Interviewer: What is the target, and where does the binder sit?

Designer: It is a ferroxidase, or possibly one domain of it, from Apocrita, the wasps, bees and ants. The helical minibinder lies across its beta strands and neighbouring loops. All structures and effects here come from a prediction model, and real binding may differ.

Interviewer: The target sequence is MNLASNSVSADYRGVAEYRYKIHELTAATARAGTDSADLGASFYYRNIRLINFDKVSTETLESLSEKFDEIIEETTHLQEADVSYGDGVLTIKFGHDYGTYVINRQIPNQQIWLSSPTSGPKRYDFINGSWIYKHDGRALHELLNEEISNIVKSSVSFDECSYSIKAK

The starting binder is SLENMSVEEILAEIKEQVSGMKTYSKEKRKEILEVLKNWIEKNEKFSEEDKEYLEKEVEELKK

Modelled complex:
């Protein structure tokens, strides 16, 4: 038995049905007027983003957790560093000299939020397959490449993590 | 970007993060707030008066 066909059917049908309804409403609303099309598309777009958000945000945090574990394990001057992940919150403690990063899901906003000891608070939206900070257009994984490389004192890359702007 | 935000805008962002953590434990909220307090403390772009103000507001949010 193909696990993909069995395991996807309920969730996939829900997402596919919402996408179809958005196309239907957008076409019908365009015939009725521009204001109604904007409202209808916005409603269905938010619902589809909520379903997708749970999947993509979970996969993002899981792959980041794995990468941070790998980085810390391979970095000799970070012996006391620790990675903790659970309930949508990823915490990376680098110790007194480098601080603590917290990366968490914010479900009501459909965002990933970053608390960085280096660059402060940032909120990331899922746009075209990656997590983008709207104020500067930079991706979460690009910021992490820069800031974590400085802490590790060598070049590290999050580009292979799930939903990095450069992921395949 | 945060570099161009006023002190009041930065505080509003911090309060928004804390509000979004209502369903998380008080310990996790305090952890995030401590990260942000340390960021304020180390940030040379803030005046000492702005640091004192922001840090006082962060400590109130921990309660």

Each trial mutates the incumbent, the best design so far. Take S1A/G20A. Binder S1 grazes target Y133 and H135, and G20 grazes Q106. Does this improve binding?

Designer: No, predicted binding is neither better nor worse. A1 has no lasting contact, and A20 rests against Q106, probably adding too little surface to matter.

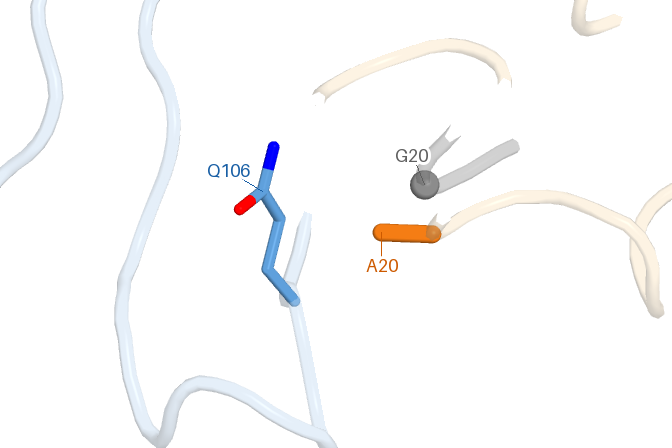
G20A beside target Q106, with the old side chain gray, the new one orange and target residues blue. Here and below, any dashes link polar atoms that lie close in one sampled model; the description keeps to bonds found in a majority of the models.

Interviewer: In S1N/E13F, S1 changes again, and E13, in the first helix, gives up a salt bridge to target R123. Keep, cut or indifferent?

Designer: Indifferent; modelled binding is flat. N1 remains peripheral. F13 lies against target P121 and R123, and its backbone hydrogen-bonds to R123. Binder E16 takes over the salt bridge, which may compensate.

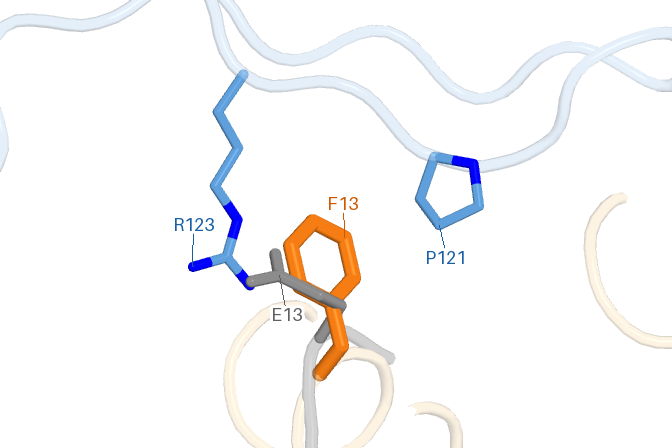
E13F with target P121 and R123.

Interviewer: What is the impact of E16F/L36F? E16 leans on target W113, and L36, in the second helix, on S115, G120 and P121.

Designer: Predicted binding strength increases, making this the incumbent. F16 touches both W113 and R123, while F36 meets S115 and P121. An aromatic ring plausibly suits tryptophan and arginine's flat charged group, though either mutation could be responsible.

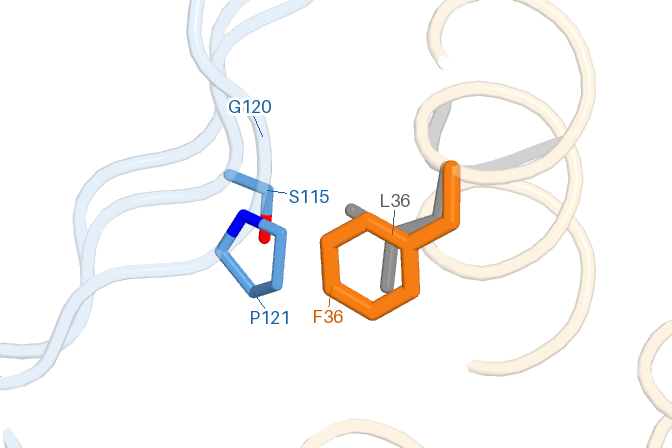
L36F with target S115, G120 and P121.

Interviewer: F16W/E31K replaces that ring and E31, which forms a salt bridge with target K93. Is it an improvement?

Designer: No, a large predicted regression, with no reliable binding arrangement. K31 could repel K93, and tryptophan may be too bulky, but I cannot separate the two.

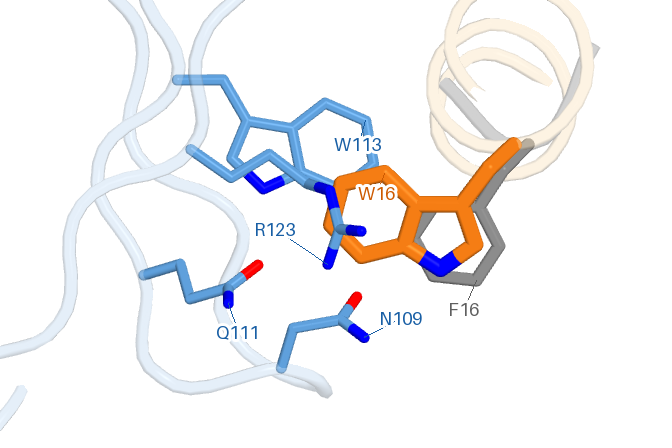
F16W overlaid on the earlier pose, near target W113 and R123.

Interviewer: Give me a call on E13F/E31V, replacing the partners of target R123 and K93.

Designer: Cut; expected binding worsens sharply, and the model cannot place the binder confidently. F13 is tolerated in the starting design, which casts suspicion on V31. However, E16 is no longer there to compensate, so losing both salt bridges may be the problem.

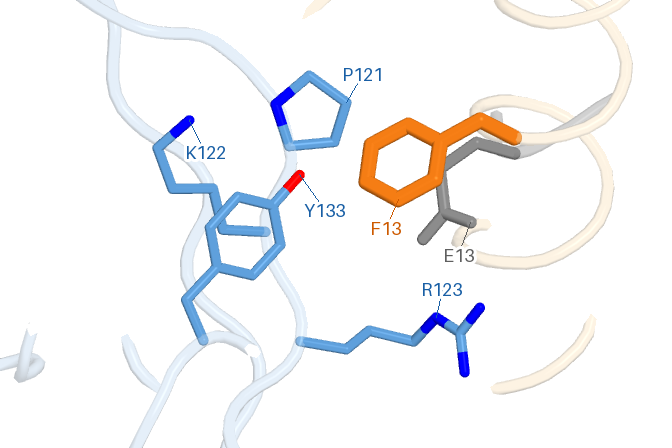
E13F overlaid on the earlier pose, near target P121 and R123.

Interviewer: How does L2S/W39M affect binding? L2 skims the target around P121, and W39 covers the loop from P117 to P121.

Designer: Predicted strength falls steeply. S2 makes no stable contact, and M39 reaches only P117 and G120. Methionine probably cannot replace a broad ring lying over prolines and exposed backbone, though S2 may contribute.

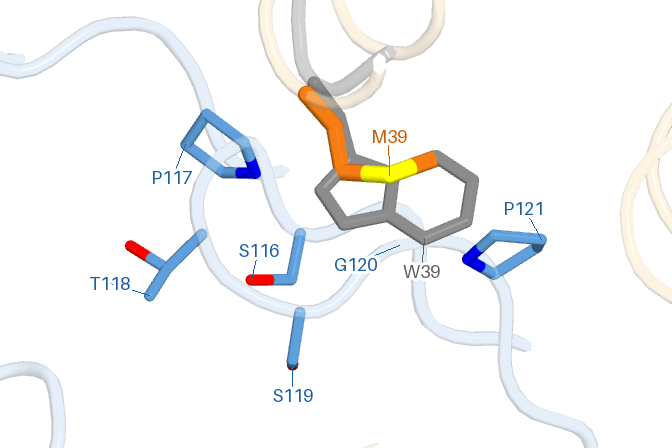
W39M with the target loop from S116 to P121.

Interviewer: Next is Q17L/K28R. Q17 sits against target W113 and R123; K28 touches V89 and hydrogen-bonds to T91. Does binding improve?

Designer: No, the prediction is far worse, with no dependable pose. Leucine cannot hydrogen-bond through its side chain, which may matter beside the target's exposed backbone, but R28 is not ruled out.

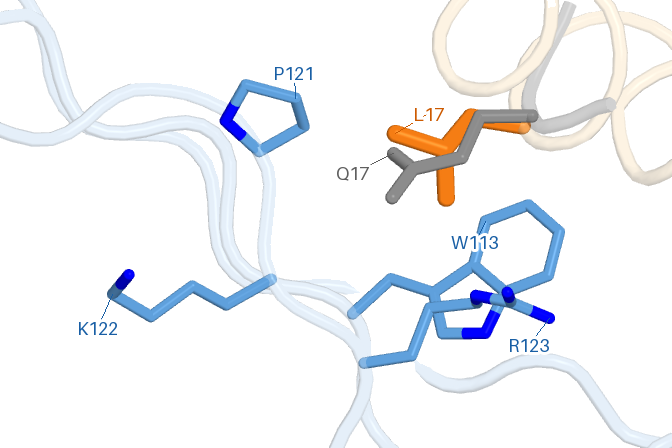
Q17L near target W113, P121, K122 and R123.

Interviewer: Keep or cut S1K/V35T? S1 is at the fringe, and V35 rests on target T100 and S115 through P117.

Designer: Indifferent; computed binding is level. K1 only brushes target D136. T35, shaped much like valine, retains most contacts and hydrogen-bonds to the T100 backbone, perhaps just repaying the cost of burying a hydroxyl.

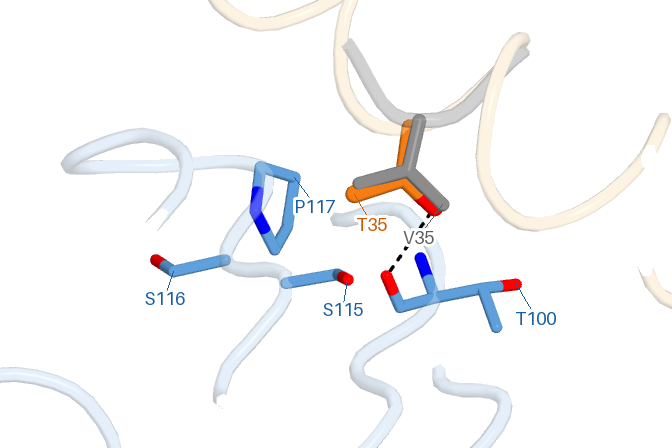
V35T with target T100, S115, S116 and P117.

Interviewer: Q17R/K28L again changes the residue against target W113 and R123, and the one against V89 and T91. What is the impact?

Designer: Binding is predicted to strengthen, and both mutations carry forward. R17 lies along W113 and P121, hydrogen-bonding to S115 and the backbones of L114 and K122. L28 keeps V89 but loses the T91 bond. Arginine's reach and multiple donors offer a likely explanation, although leucine also suits nonpolar V89.

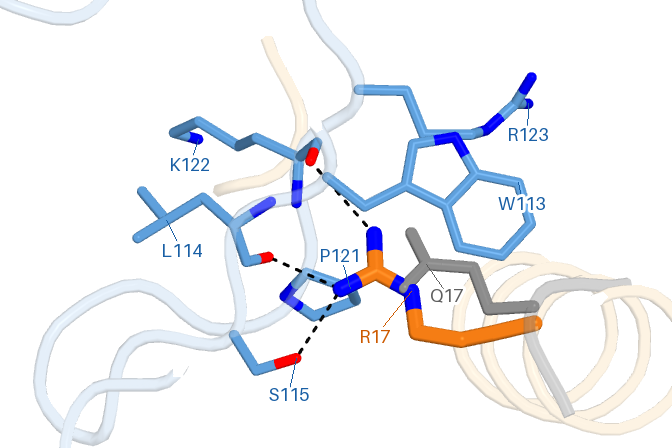
Q17R with target W113, L114, S115, P121 and K122.

Interviewer: In V35I/I40V, V35 touches target T100, S115 and P117, while I40 has no regular partner. Is this an improvement?

Designer: No, modelled binding is about the same. I35 additionally reaches V102 and S116, and V40 stays off the target. Position 35 seems to accept several beta-branched side chains about equally.

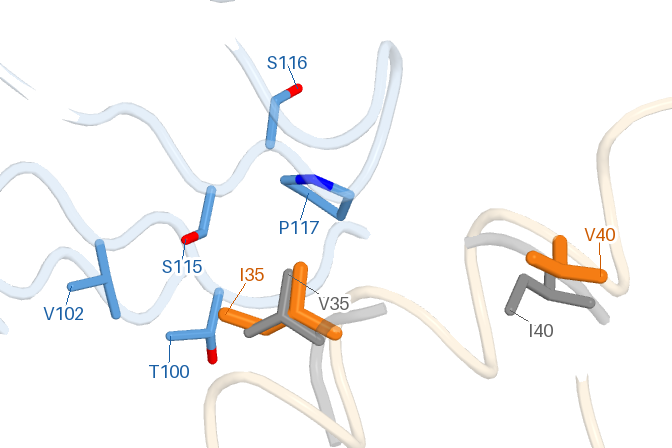
V35I/I40V, with target T100, V102 and S115 through P117.

Interviewer: What is your call on M5F/K22R, two loop residues with no consistent target contact?

Designer: Indifferent; expected binding is flat. F5 finds target H135, and R22 remains unengaged. That peripheral contact may be too exposed to help.

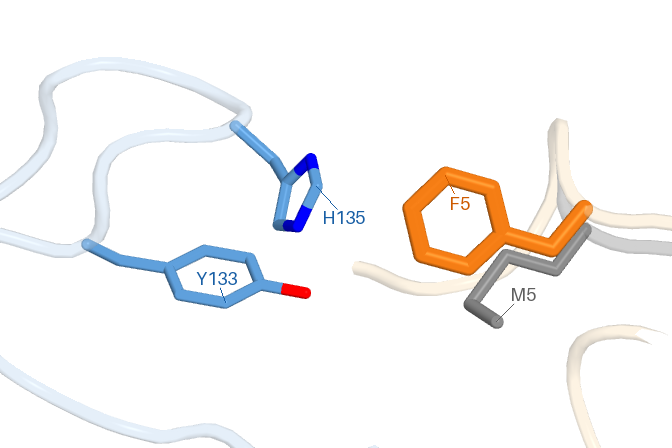
M5F near target Y133 and H135.

Interviewer: And the impact of M5F/E48K? Like M5, E48 in the third helix has no steady partner on the target.

Designer: Predicted strength is essentially unaffected. F5 meets H135 again, and K48 stays clear of the target, which probably explains why reversing its charge is tolerated.

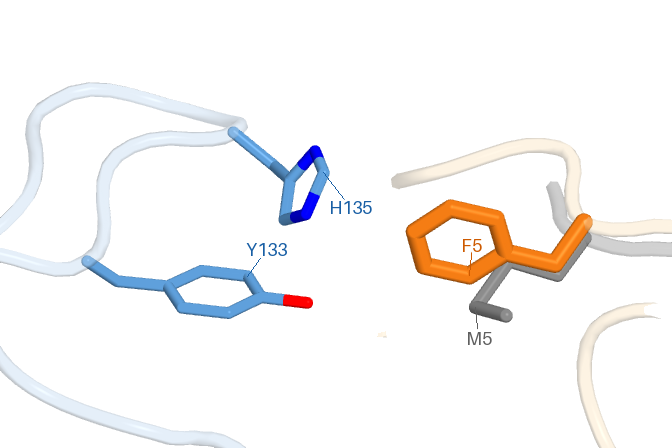
M5F, from the M5F/E48K variant, near target Y133 and H135.

Interviewer: Does L2K/L28R improve binding? L2 touches target P121, and L28 touches V89.

Designer: No, it is neither better nor worse in the model. K2 just grazes target D136, while R28 still leans on V89, presumably through its hydrocarbon stem. In hindsight, this points toward L17 and M39 in the earlier losses, and R17 in the gain, although the backgrounds differ.

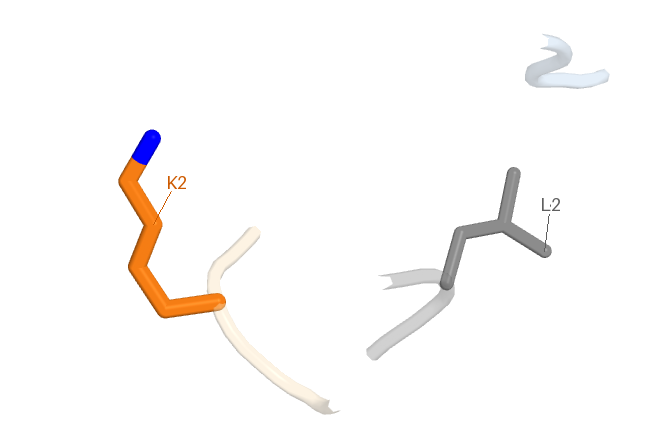
L2K, with the old binder overlaid on the new pose and no target residue close enough to draw.

Interviewer: Keep or cut F16Y/F36L? F16 contacts target W113 and R123; F36 contacts S115, G120 and P121.

Designer: Indifferent; predicted binding hardly moves. Y16 retains both partners and hydrogen-bonds to target N109, while L36 covers the same residues as phenylalanine. The ring at 16 may therefore explain the earlier gain, unless the new bond masks a loss at 36.

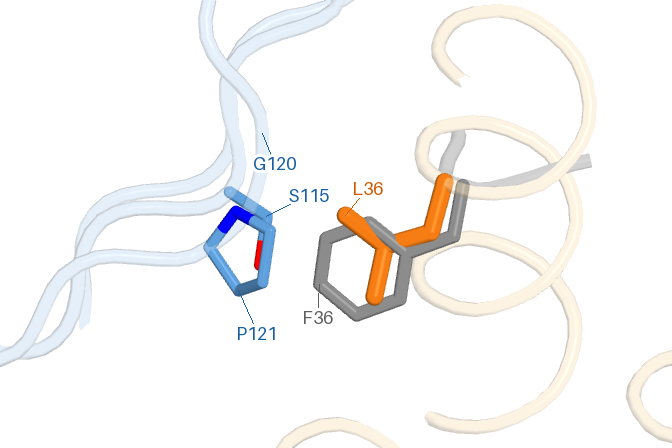
F36L with target S115, G120 and P121.

Interviewer: What does Y24K/K42F do? Y24, in a loop, touches target V89 and hydrogen-bonds to the R105 backbone. K42 brushes H96 and D97.

Designer: Computed binding strength drops greatly. Neither new residue holds a target contact, and binder G20 loses its backbone hydrogen bond to Q106. Losing tyrosine, which offers both packing and a hydroxyl, is the likelier cause.

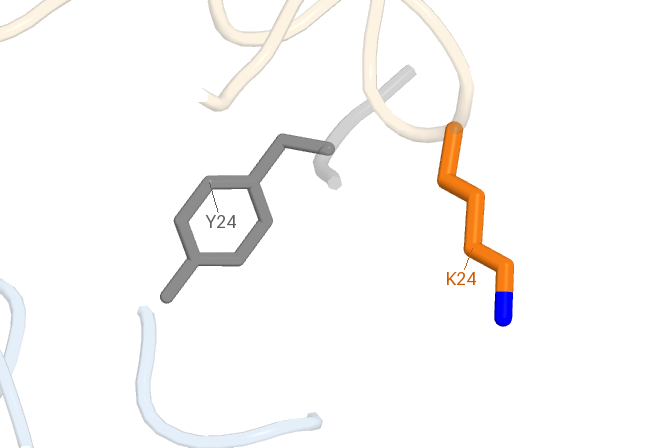
Y24K, with the old binder overlaid on the new pose and no target residue close enough to draw.

Interviewer: In E13Y/L28Y, E13 touches target P121 and pairs with R123, and L28 rests on V89. Is that an improvement?

Designer: No, a severe predicted regression, without a trustworthy pose. The salt bridge may be missed with no E16 to substitute, or a rigid ring may not fit where lysine, leucine and arginine do.

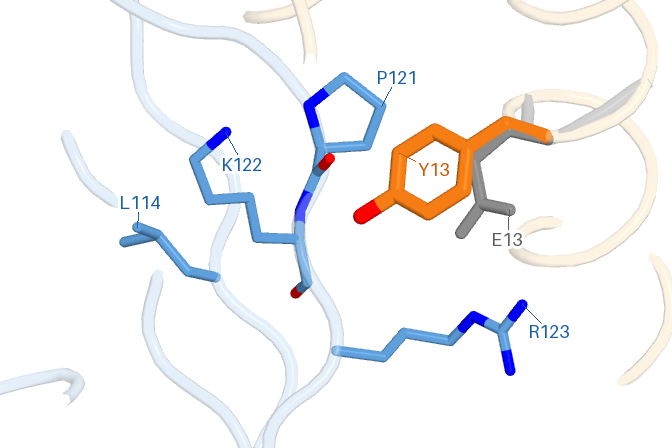
E13Y overlaid on the earlier pose, near target P121 and R123.

Interviewer: Give me a call on G20V/E31L. G20's backbone hydrogen-bonds to target Q106, and E31 pairs with K93.

Designer: Cut; modelled binding is much weaker. V20 presses against Q106 and W113, L31 touches V102, and binder Y24 loses its bond to R105. Valine may crowd a spot that tolerates alanine. Every replacement of E31 also accompanies a large loss, suggesting its salt bridge matters, though none is tested alone.

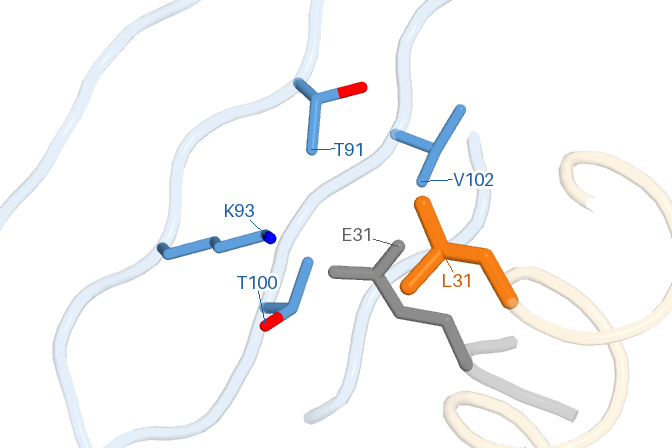
E31L with target T91, K93, T100 and V102.

Interviewer: Which design comes out best overall?

Designer: The one carrying E16F/Q17R/K28L/L36F, predicted to bind far better than the start, with a confidently modelled interface.

Its sequence is SLENMSVEEILAEIKFRVSGMKTYSKELRKEILEVFKNWIEKNEKFSEEDKEYLEKEVEELKK

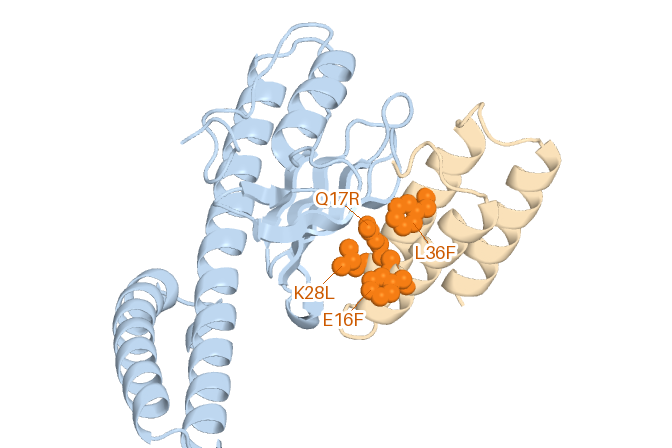
The final complex, with the target pale blue, the binder pale orange and side chains that differ from the start as orange spheres.

Interviewer: So what does this target want from a binder?

Designer: Since mutations come in pairs, individual roles are inferences. The predictions favor phenylalanine or tyrosine at binder position 16, against target W113 and R123, and arginine at 17, bonding to S115 and nearby backbone. They favor tyrosine at 24 for V89 and R105, tryptophan at 39 over the P117 to P121 loop, and glutamates at 13 and 31 opposite R123 and K93.

Between these, the unchanged I32 covers V102. Position 35 takes valine, isoleucine or threonine, 36 takes leucine or phenylalanine, and 28 suits an aliphatic stretch against V89. Position 20 is safest small.

The predictions argue against removing those salt bridges without a substitute, giving up the rings at 24 and 39, or putting leucine at 17. Extra contacts near the binder's N-terminus bring no expected gain.